The target is EthD, a protein from Pseudomonadota linked to breakdown of the fuel additive ethyl tert-butyl ether. The sequence shown may be one domain of it.

Target sequence: MINLTVLYPQPDDVEKFESDYADHIKLFHKRTGLPNDVKPYTVTRFAHGPQGKPPYYLMFSMPFDSAEALELAMTSPGMQAVAADVNRISTWGAPTVLIGQSD

The binder is a nanobody, numbered sequentially along its chain.

Starting binder sequence: QVQLQESGGGLVQAGGSLRLSCAASGTDFGILYSGWYRQAPGKERELVAGILGDGMTYYADSVKSRFTISRDNAKNTVYLQMNSLKPEDTAVYYCAALVFGGTITVYWGQGTQVTVSS

Predicted structure:
């Protein structure tokens, strides 16, 4: 299992970030043609941590069955437009993009 | 499980045209992306054209204006119209799809030969 993960830093304006993030997710469903209730990803929001406010507010994670599936997705120019939109919404610091392998 | 079936390849003179088809079948699934790729002997497989779920299309520079990708959503079929064919277009053409069925998986067709003679 190959996971594409995007971590967004804590925003100064949570309401604006949530509005922008909702628009980002709409773009994803538009480009893929997937109905809004069909989600090949998970979204985790971090309410708090044992040491106070965590360094990230939101984690997007999308699992692929293979590195090849991830590569085809990432080299698609239309999916590159979705990926570039991450920079538009992450105005309170650069997002962290991770590619990981899980069992 | 999804199966992809290519058709429409063959031998054609330079300047001619061919239309490739890629029919998808299997259980109910979401197709996020479909693409045509090609591989000539001794070369790496390369993207030719792609189409996203919303119909947005993309082309390799080498085929721009000559090739057109399209989709019939009712038939789950993707087409590649190839015009003004050149000997350099000779390759095995493969269709691929990214499909969501719990996770995201890539499926490939078996390939169809396109041969362009001068």
């Amino acid at each position: 299992m190959i996971n594409l993960t995007v971590l967004y830093p804590q925003p100064d304006d949570v309401e604006k970030f949530e509005s922008d993030y909702a628009d980002h997710i709409k773009l994803f469903h538009k480009r893929t043609g997937l109905p809004n209730d069909v989600k090949p990803y998970t979204v985790t929001r971090f309410a708090h941590g044992p040491q106070g406010k965590p360094p990230y507010y939101l984690m997007f994670s999308m699992p692929f069955d293979s590195a090849e599936a991830l590569e085809l997705a990432m080299t698609s120019p239309g999916m590159q437009a979705v990926a570039a939109d991450v920079n538009r919404i992450s105005t309170w610091g650069a997002p962290t993009v991770l590619i990981g392998q899980s069992d | 499980q999804v199966q992809l079936q290519e058709s429409g390849g063959g031998l054609v003179q330079a300047g001619g045209s061919l239309r490739l088809s890629c029919a998808a079948s299997g259980t109910d699934f979401g197709i996020l992306y479909s693409g045509w790729y090609r591989q000539a002997p001794g070369k790496e497989r390369e993207l030719v054209a792609g189409i996203l779920g919303d119909g947005m299309t993309y082309y390799a520079d080498s085929v721009k204006s000559r090739f057109t990708i399209s989709r019939d959503n009712a038939k789950n079929t993707v087409y590649l119209q190839m015009n003004s064919l050149k000997p350099e277009d000779t390759a095995v053409y493969y269709c691929a799809a990214l499909v969501f069925g719990g996770t995201i998986t890539v499926y490939w067709g078996q390939g169809t030969q396109v041969t362009v003679s001068s």

The site on the target combines two kinds of surface. Leu34, Val38, Pro40, Met62, Phe64, Leu72 and Ala73 offer nonpolar patches, while Lys30 and Arg31 bring positive charge and Asp65 and Glu68 negative charge. In the starting model, the binder's CDR2 lay near Lys30, Arg31 and Gly78, and its CDR3 ran across the nonpolar patches and reached Asp65. Structures and effects alike were computed, the effects from interface scores, and nothing here was measured by experiment.

## Variant 1: L52T, F100Y and V106A

In the starting binder, Leu52 in CDR2 packed against the target's Arg31, Gly78 and Met79. In CDR3, Phe100 covered Val38, Lys39 and Pro40, and Val106 sat against Glu68 and Ala69. The swaps made position 52 polar, added a hydroxyl to the ring at 100 and trimmed 106.

With L52T, F100Y and V106A in place, binding was predicted to be stronger than for the starting design, and all three were carried forward. Thr52 made only slight contact, Tyr100 traded Lys39 for Leu34, and Ala106 kept its predecessor's contacts. Tyr100 probably helped by keeping an aromatic face on the nonpolar patch, but the swaps were not tested separately.

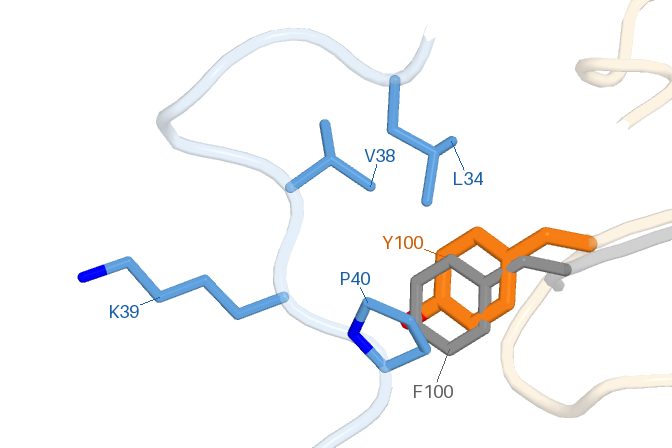
Close-up of F100Y near target residues Leu34, Val38, Lys39 and Pro40, with the old side chain in gray, the new one in orange and the target in blue. In every panel, a dashed line is a polar contact in that particular model; only those that persist from model to model count as bonds in the text.

## Variant 2: M56I, Y100F and T105S

Met56 in CDR2 touched Arg31 and Pro77, Tyr100 lay on Leu34, Val38 and Pro40, and Thr105 hydrogen-bonded to Asp65. The swaps offered a branched side chain at 56, a ring without its hydroxyl at 100 and a smaller hydroxyl residue at 105.

A binder edited by M56I, Y100F and T105S was predicted to bind the target about as strongly as the best design so far, which was kept. Phe100 held the same three contacts and Ser105 kept the bond to Asp65, while Ile56 lost most of its contact. The likely reason for the small effect is that the ring and the hydroxyl, the main chemical features at 100 and 105, were preserved.

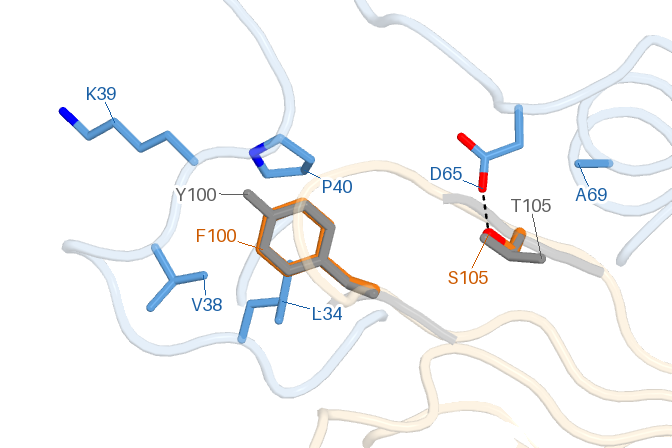
Close-up of Y100F and T105S with target residues Leu34, Val38, Lys39, Pro40, Asp65 and Ala69.

## Variant 3: T52V, G53L, Y100E and T103S

Thr52 made slight contact with Arg31 and Gly78, and Gly53 formed a backbone-to-backbone hydrogen bond with Arg31. Tyr100 covered the Leu34 patch, and Thr103 touched Met1 and hydrogen-bonded to Asp65. The swaps brought two nonpolar side chains into CDR2, an acid to 100 and a serine to 103.

The modeled complex suggested that T52V, G53L, Y100E and T103S, versus the best design so far, loosened binding to the target. Val52 and Leu53 gained contacts around Gly33, and Ser103 kept its bond to Asp65, but Glu100 lost Leu34. A charged side chain in place of an aromatic ring probably suited that nonpolar patch poorly.

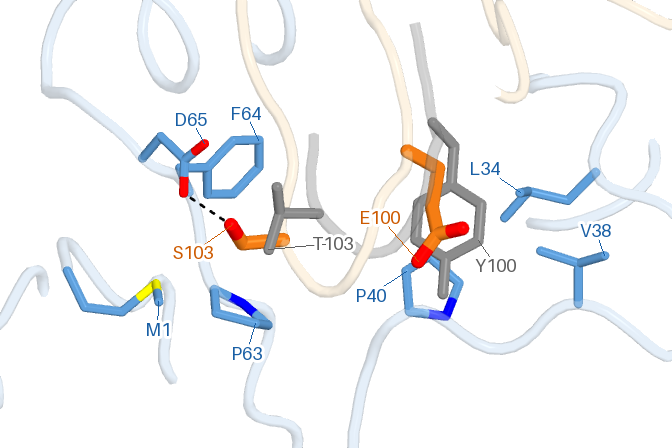
Close-up of Y100E and T103S with target residues Met1, Leu34, Val38, Pro40, Pro63, Phe64 and Asp65.

## Variant 4: L32Q, A96F, L98N and T103F

Leu32 in CDR1 packed on Thr32 and Leu34 of the target. In CDR3, Ala96 touched Leu72, Leu98 lay on Ala69, Leu72 and Ala73, and Thr103 met Met1 and Asp65. Two nonpolar residues became polar amides, and two small ones became bulky phenylalanines.

With L32Q, A96F, L98N and T103F in place, binding was predicted to be far weaker than for the best design so far. The model did not settle on a reliable placement, so no new contacts can be described. Putting polar amides where leucines had met nonpolar surface is a plausible contributor.

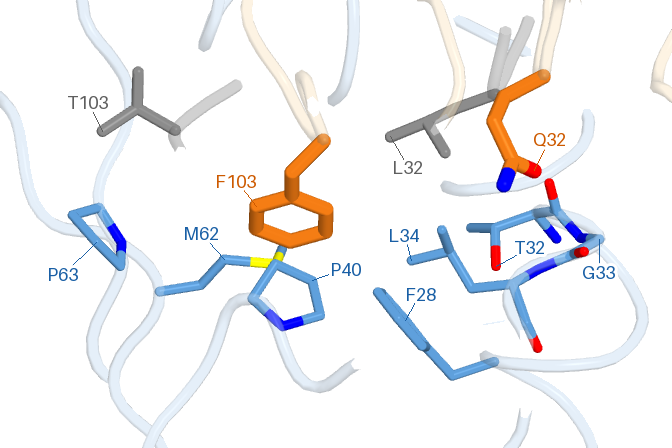
L32Q and T103F, with the variant laid onto the earlier design's pose, near target residues Phe28, Thr32, Gly33, Leu34, Pro40, Met62 and Pro63.

## Variant 5: G53S, D54N and T103R

Gly53 made its backbone bond to Arg31. Asp54 formed salt bridges with Lys30 and Arg31 and a backbone bond to Arg31, and Thr103 hydrogen-bonded to Asp65. The swaps added a hydroxyl at 53, removed a negative charge at 54 and introduced a positive one at 103.

A binder edited by G53S, D54N and T103R was predicted to bind just as strongly, within the model's resolution, as the best design so far, which stayed unchanged. Ser53 hydrogen-bonded to the backbone of Gly33, Asn54 to the backbone of Lys30, and Arg103 formed a salt bridge with Asp65. These new polar contacts may have offset the lost salt bridges.

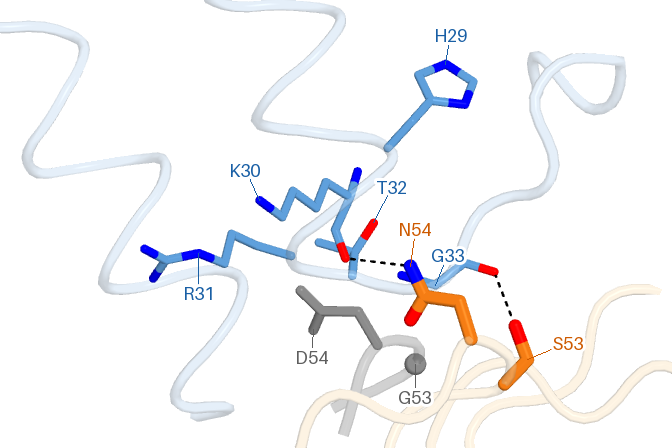
Close-up of G53S and D54N with target residues His29, Lys30, Arg31, Thr32 and Gly33.

## Variant 6: M56H, A97V and T103N

Met56 packed on Arg31 and Pro77, Ala97 only grazed Leu72, and Thr103 touched Met1 and hydrogen-bonded to Asp65. Histidine, valine and asparagine took their places.

The modeled complex suggested that M56H, A97V and T103N, versus the best design so far, loosened binding to the target. His56 lost Pro77, Val97 changed little, and Asn103 kept the bond to Asp65. Asp54, though not edited, lost its salt bridge with Lys30, which may have contributed.

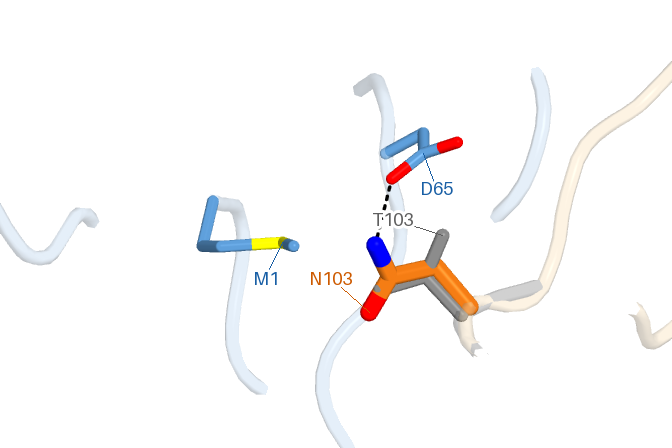
Close-up of T103N with target residues Met1 and Asp65.

## Variant 7: D54N, M56I and T103G

Asp54 held its salt bridges to Lys30 and Arg31, Met56 packed on Arg31 and Pro77, and Thr103 hydrogen-bonded to Asp65. The swaps removed a charge, changed the shape at 56 and removed the side chain at 103.

With D54N, M56I and T103G in place, binding was predicted to be far weaker than for the best design so far. Asn54 hydrogen-bonded to the backbone of Lys30, Ile56 kept only Arg31, and Gly103 was left with slight contact to Asp65. Losing charged and polar contacts together, without an evident replacement for them all, may explain the drop.

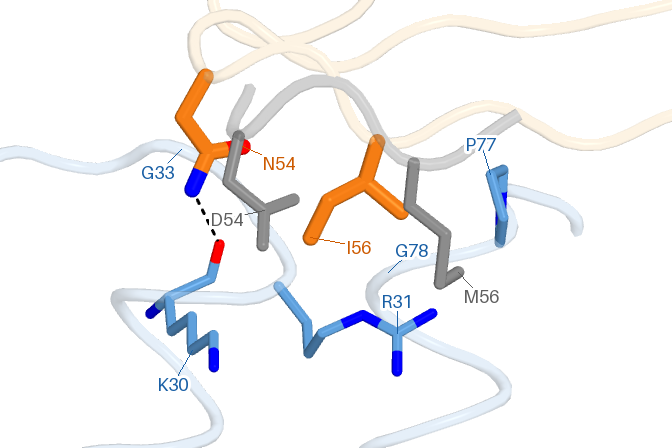
Close-up of D54N and M56I with target residues Lys30, Arg31, Gly33, Pro77 and Gly78.

## Variant 8: I31S, G53L, A97Q and I104A

Ile31 grazed Thr32, Gly53 bonded to Arg31 through its backbone, and Ala97 grazed Leu72. Ile104 packed on Pro40, Met62 and Phe64, with a backbone bond to Asp65. The swaps included a much smaller side chain at 104.

A binder edited by I31S, G53L, A97Q and I104A was predicted to bind the target far less strongly than the best design so far. Ala104 kept Phe64 and the backbone bond but lost Pro40 and Met62, probably because it was too short to cover them. Asp54 also lost its salt bridge with Lys30, so the blame cannot be assigned to one position.

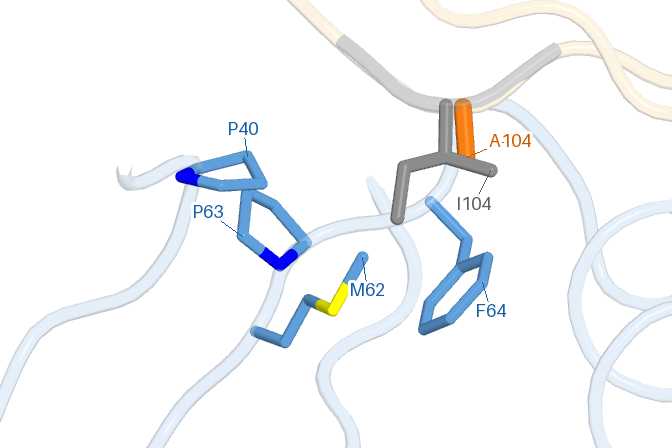
Close-up of I104A with target residues Pro40, Met62, Pro63 and Phe64.

## Variant 9: D54N, Y100W and I104V

Asp54 made its salt bridges, Tyr100 lay on Leu34, Val38 and Pro40, and Ile104 filled the space by Pro40, Met62 and Phe64. The swaps neutralized 54, enlarged the ring at 100 and shortened 104 by one carbon.

The modeled complex suggested that D54N, Y100W and I104V, versus the best design so far, greatly loosened binding to the target. Trp100 lost Leu34, and Val104 kept only Phe64 and its backbone bond. The smaller valine probably covered less of the nonpolar surface, though the other swaps may have mattered as much.

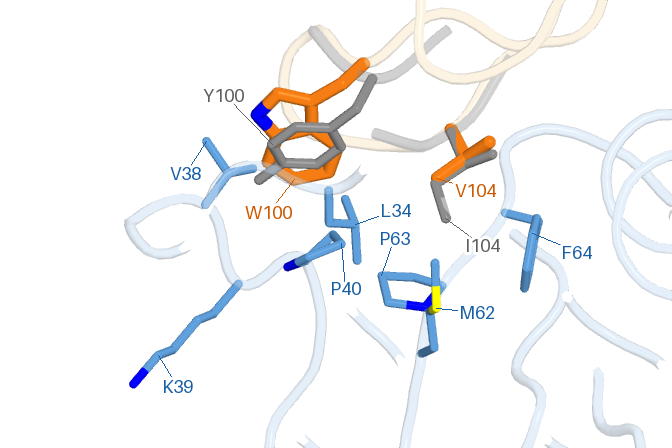
Close-up of Y100W and I104V with target residues Leu34, Val38, Lys39, Pro40, Met62, Pro63 and Phe64.

## Variant 10: T52H, Y100K and A106V

Thr52 barely met Arg31 and Gly78, Tyr100 covered the Leu34 patch, and Ala106 packed on Glu68 and Ala69. The swaps brought in a histidine ring, a positive charge and a return to valine.

With T52H, Y100K and A106V in place, binding was predicted to be far weaker than for the best design so far. His52 gained a hydrogen bond to the backbone of Gly78, and Val106 kept the same contacts, but Lys100 lost Leu34. A positive charge probably fitted poorly on a nonpolar patch that has Lys39 nearby.

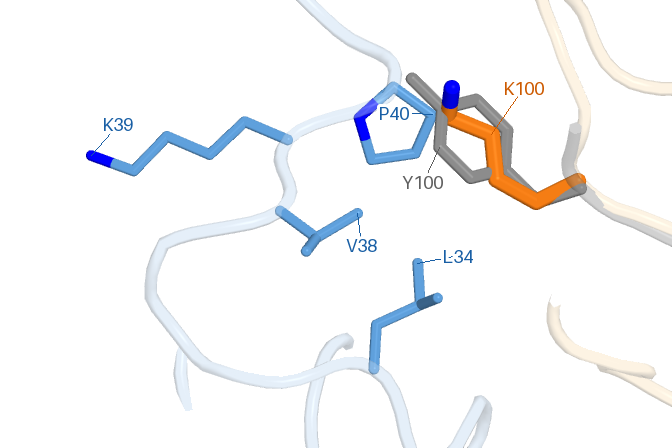
Close-up of Y100K with target residues Leu34, Val38, Lys39 and Pro40.

## Variant 11: L32F, D54N, T103G and T105S

Leu32 packed on Thr32 and Leu34, Asp54 made salt bridges with Lys30 and Arg31, and Thr103 and Thr105 each hydrogen-bonded to Asp65. The swaps placed an aromatic ring at 32, removed the charge at 54, stripped 103 to glycine and kept a hydroxyl at 105.

A binder edited by L32F, D54N, T103G and T105S was predicted to bind the target more strongly than the best design so far, and all four swaps were carried forward. Phe32 touched Thr32, Gly33 and Leu34, Asn54 bonded to the backbone of Lys30, and Ser105 kept Asp65. The broader aromatic surface at 32 may have outweighed the lost salt bridges, but no variant isolated it.

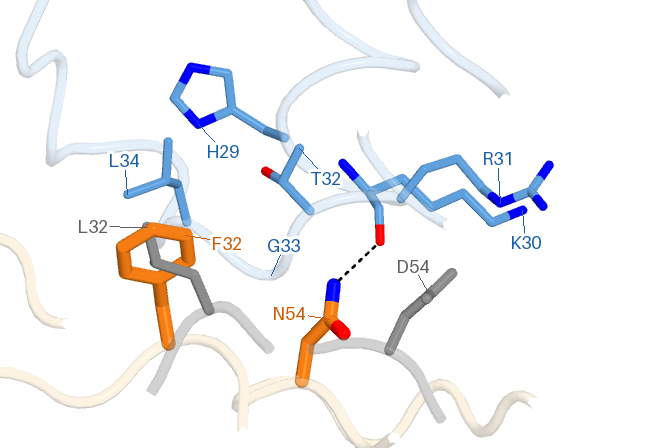
Close-up of L32F and D54N with target residues His29, Lys30, Arg31, Thr32, Gly33 and Leu34.

## Variant 12: F29S, G53S and V99K

Phe29 in CDR1 and Val99 in CDR3 had no steady contact with the target, and Gly53 now only grazed Gly33. The swaps put polar or charged side chains at all three positions.

The modeled complex suggested that F29S, G53S and V99K, versus the best design so far, tightened binding to the target, and all three were carried forward. Ser29 and Lys99 still made no steady contact. Ser53 hydrogen-bonded to the backbone of Gly33, a plausible source of the gain, although the other two swaps cannot be ruled out.

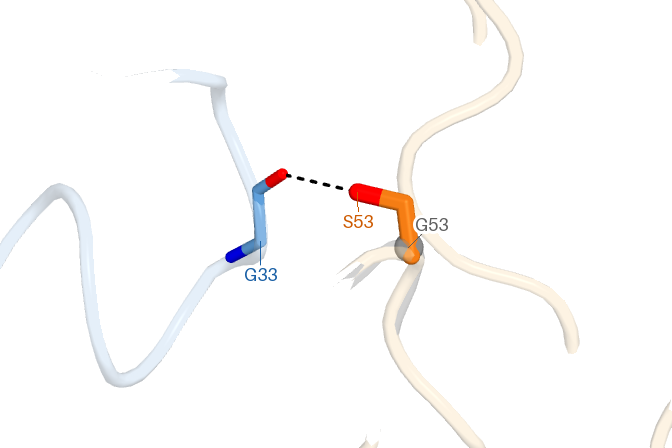
Close-up of G53S with target residue Gly33.

## Variant 13: N54D, Y58F and L98E

Asn54 hydrogen-bonded to the backbone of Lys30. Tyr58 in CDR2 hydrogen-bonded to both the backbone and side chain of Arg31 and packed on Pro77, while Leu98 lay on Leu72 and Ala73. The swaps restored a negative charge at 54, removed the hydroxyl at 58 and put an acid at 98.

With N54D, Y58F and L98E in place, binding was predicted to be weaker than for the best design so far. Asp54 had no steady contact, and Glu98 still touched Leu72 and Ala73. Phe58 kept Pro77 but, lacking a hydroxyl, lost its hydrogen bonds to Arg31, a likely part of the cost.

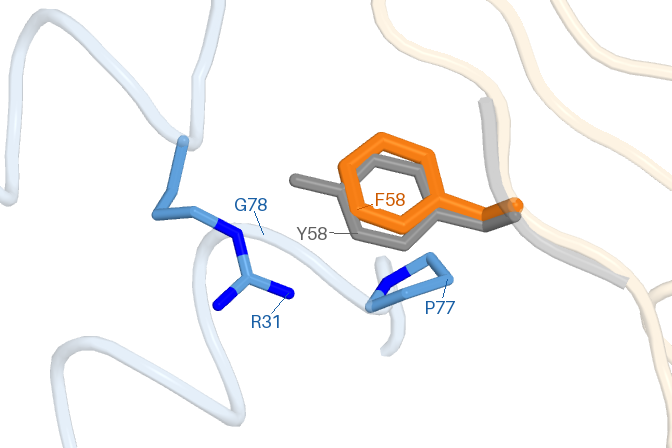
Close-up of Y58F with target residues Arg31, Pro77 and Gly78.

## Variant 14: Y58D, L98M, I104M and A106T

Tyr58 held Arg31 and Pro77, Leu98 packed on Leu72 and Ala73, Ile104 on Pro40, Met62 and Phe64, and Ala106 on Ala69 and Leu72. The swaps put an acid at 58, flexible methionines at 98 and 104, and a larger polar residue at 106.

A binder edited by Y58D, L98M, I104M and A106T was predicted to bind the target far less strongly than the best design so far. Asp58 formed a salt bridge with Arg31, and both methionines kept the old contacts, with Met104 adding Leu34. Tyr33 lost Ser76 and Pro77, but the contacts do not adequately explain so large a drop.

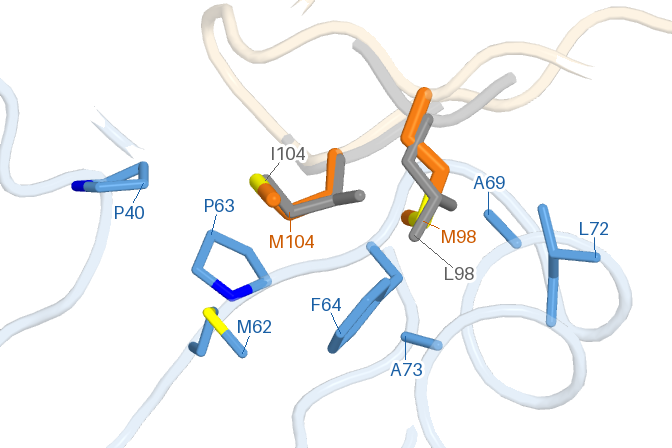
Close-up of L98M and I104M with target residues Pro40, Met62, Pro63, Phe64, Ala69, Leu72 and Ala73.

## Variant 15: Y58R, L98T, Y100F and I104N

Tyr58 bonded to Arg31, Leu98 covered Leu72 and Ala73, Tyr100 packed on Leu34, Pro35 and Val38, and Ile104 sat among Pro40, Met62 and Phe64. The swaps put a positive charge at 58, polar residues at 98 and 104, and a plain ring at 100.

The modeled complex suggested that Y58R, L98T, Y100F and I104N, versus the best design so far, greatly loosened binding to the target. Its placement was too uncertain to read contacts from. Arginine facing the target's Arg31 would be expected to repel it, and this may have contributed.

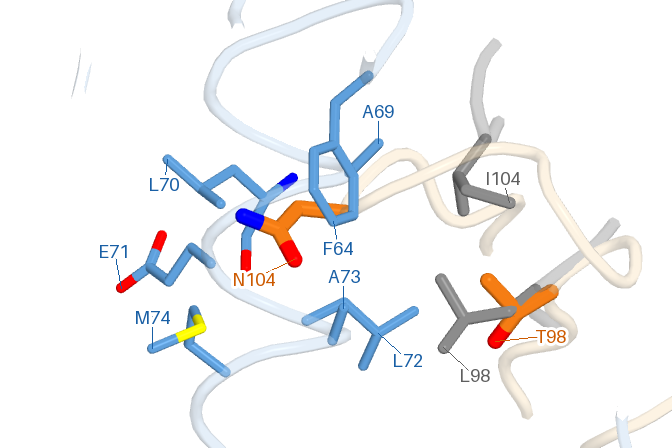
L98T and I104N, with the variant laid onto the earlier design's pose, near target residues Phe64, Ala69, Leu70, Glu71, Leu72, Ala73 and Met74.

## Variant 16: S53F, N54I, L98V and Y100L

Ser53 and Asn54 hydrogen-bonded to the backbones of Gly33 and Lys30. Leu98 packed on Leu72 and Ala73, and Tyr100 on Leu34, Pro35 and Val38. Every replacement was nonpolar.

With S53F, N54I, L98V and Y100L in place, binding was predicted to be far weaker than for the best design so far. No dependable placement emerged, so the new contacts are unknown. Phe53 and Ile54 have no polar side-chain group to replace the two lost hydrogen bonds, which is one likely cost.

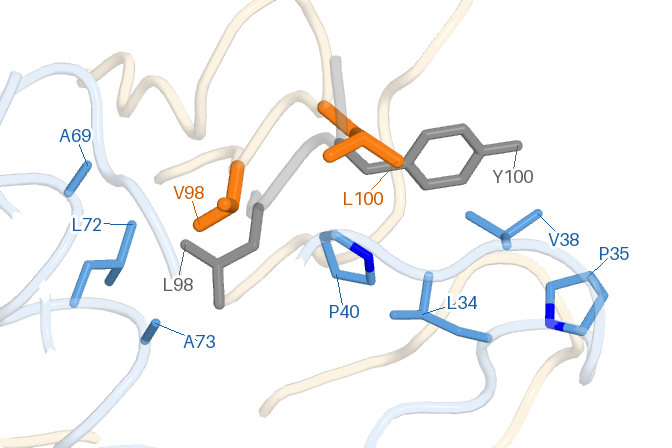
Close-up of L98V and Y100L with target residues Leu34, Pro35, Val38, Pro40, Ala69, Leu72 and Ala73.

## Variant 17: Y33L, G103K and A106R

Tyr33 in CDR1 packed on Ser76 and Pro77, Gly103 grazed Met1, Pro63 and Asp65, and Ala106 lay on Ala69 and Leu72. The swaps removed a ring and added two long, positively charged side chains.

A binder edited by Y33L, G103K and A106R was predicted to bind the target far less strongly than the best design so far. The model again gave no trustworthy placement. Arginine is much larger than alanine and charged, so it probably fitted poorly against Ala69 and Leu72.

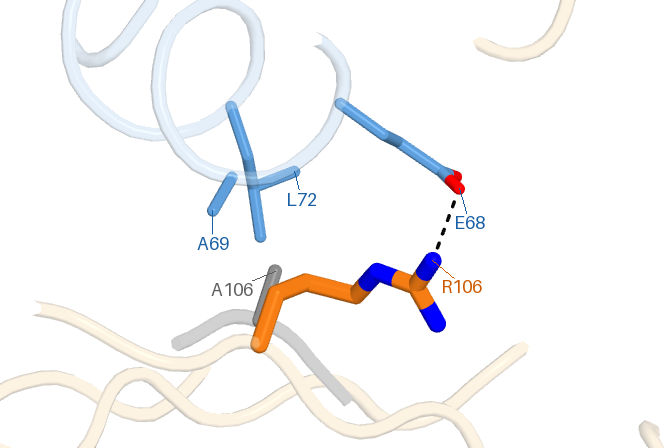
Close-up of A106R with target residues Glu68, Ala69 and Leu72.

## The final design

The overall best was the design reached with F29S, G53S and V99K, built on the two earlier sets of accepted swaps. It was predicted to bind far more strongly than the starting binder, with a confidently modeled interface.

Final binder sequence: QVQLQESGGGLVQAGGSLRLSCAASGTDSGIFYSGWYRQAPGKERELVAGITSNGMTYYADSVKSRFTISRDNAKNTVYLQMNSLKPEDTAVYYCAALKYGGGISAYWGQGTQVTVSS

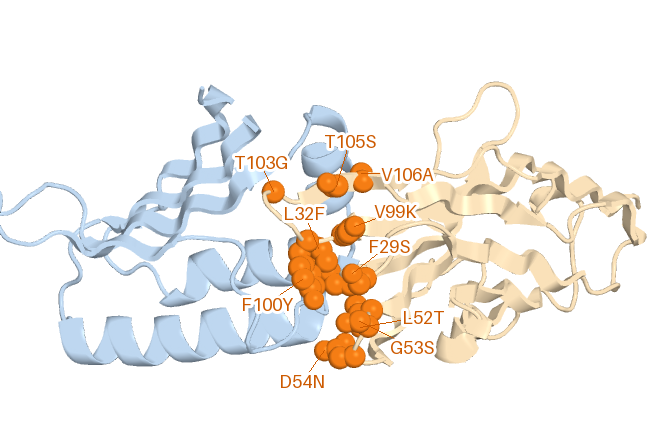
The whole final complex, with the target in pale blue, the binder in pale orange and the side chains that differ from the start as orange spheres.

## What this target wants from a binder

The predictions favor nonpolar CDR3 side chains on the target's nonpolar patches. Ile104 sits among Pro40, Met62 and Phe64, and every set that replaced it, with Ala, Val, Met or Asn, was predicted to be far worse. Leu98 belongs on Leu72 and Ala73, and no set that changed it did well. Position 100 favors Tyr or possibly Phe near Leu34 and Val38; sets with Glu, Lys, Trp or Leu there all lost ground. Small Ala106 suits Ala69 and Leu72, and sets with Val, Thr or Arg there fell far behind.

Around the target's helix end, the predictions favor Phe32 against Thr32, Gly33 and Leu34, Ser53 bonding to the backbone of Gly33, and Tyr58 reaching Arg31. Bulky nonpolar residues at 53 appeared only in losing sets. Asn54 can serve in place of Asp54, but its results depended on its companions. A small hydroxyl residue at 105 keeps the bond to Asp65. Position 103 remains unsettled, since glycine appeared in both a winning and a badly losing set.

The main things to avoid are charge on the Leu34 patch, loss of the Tyr58 hydroxyl and bulk at 106. Because the swaps were always tested in groups, these are leanings of the model, not proven rules for single positions.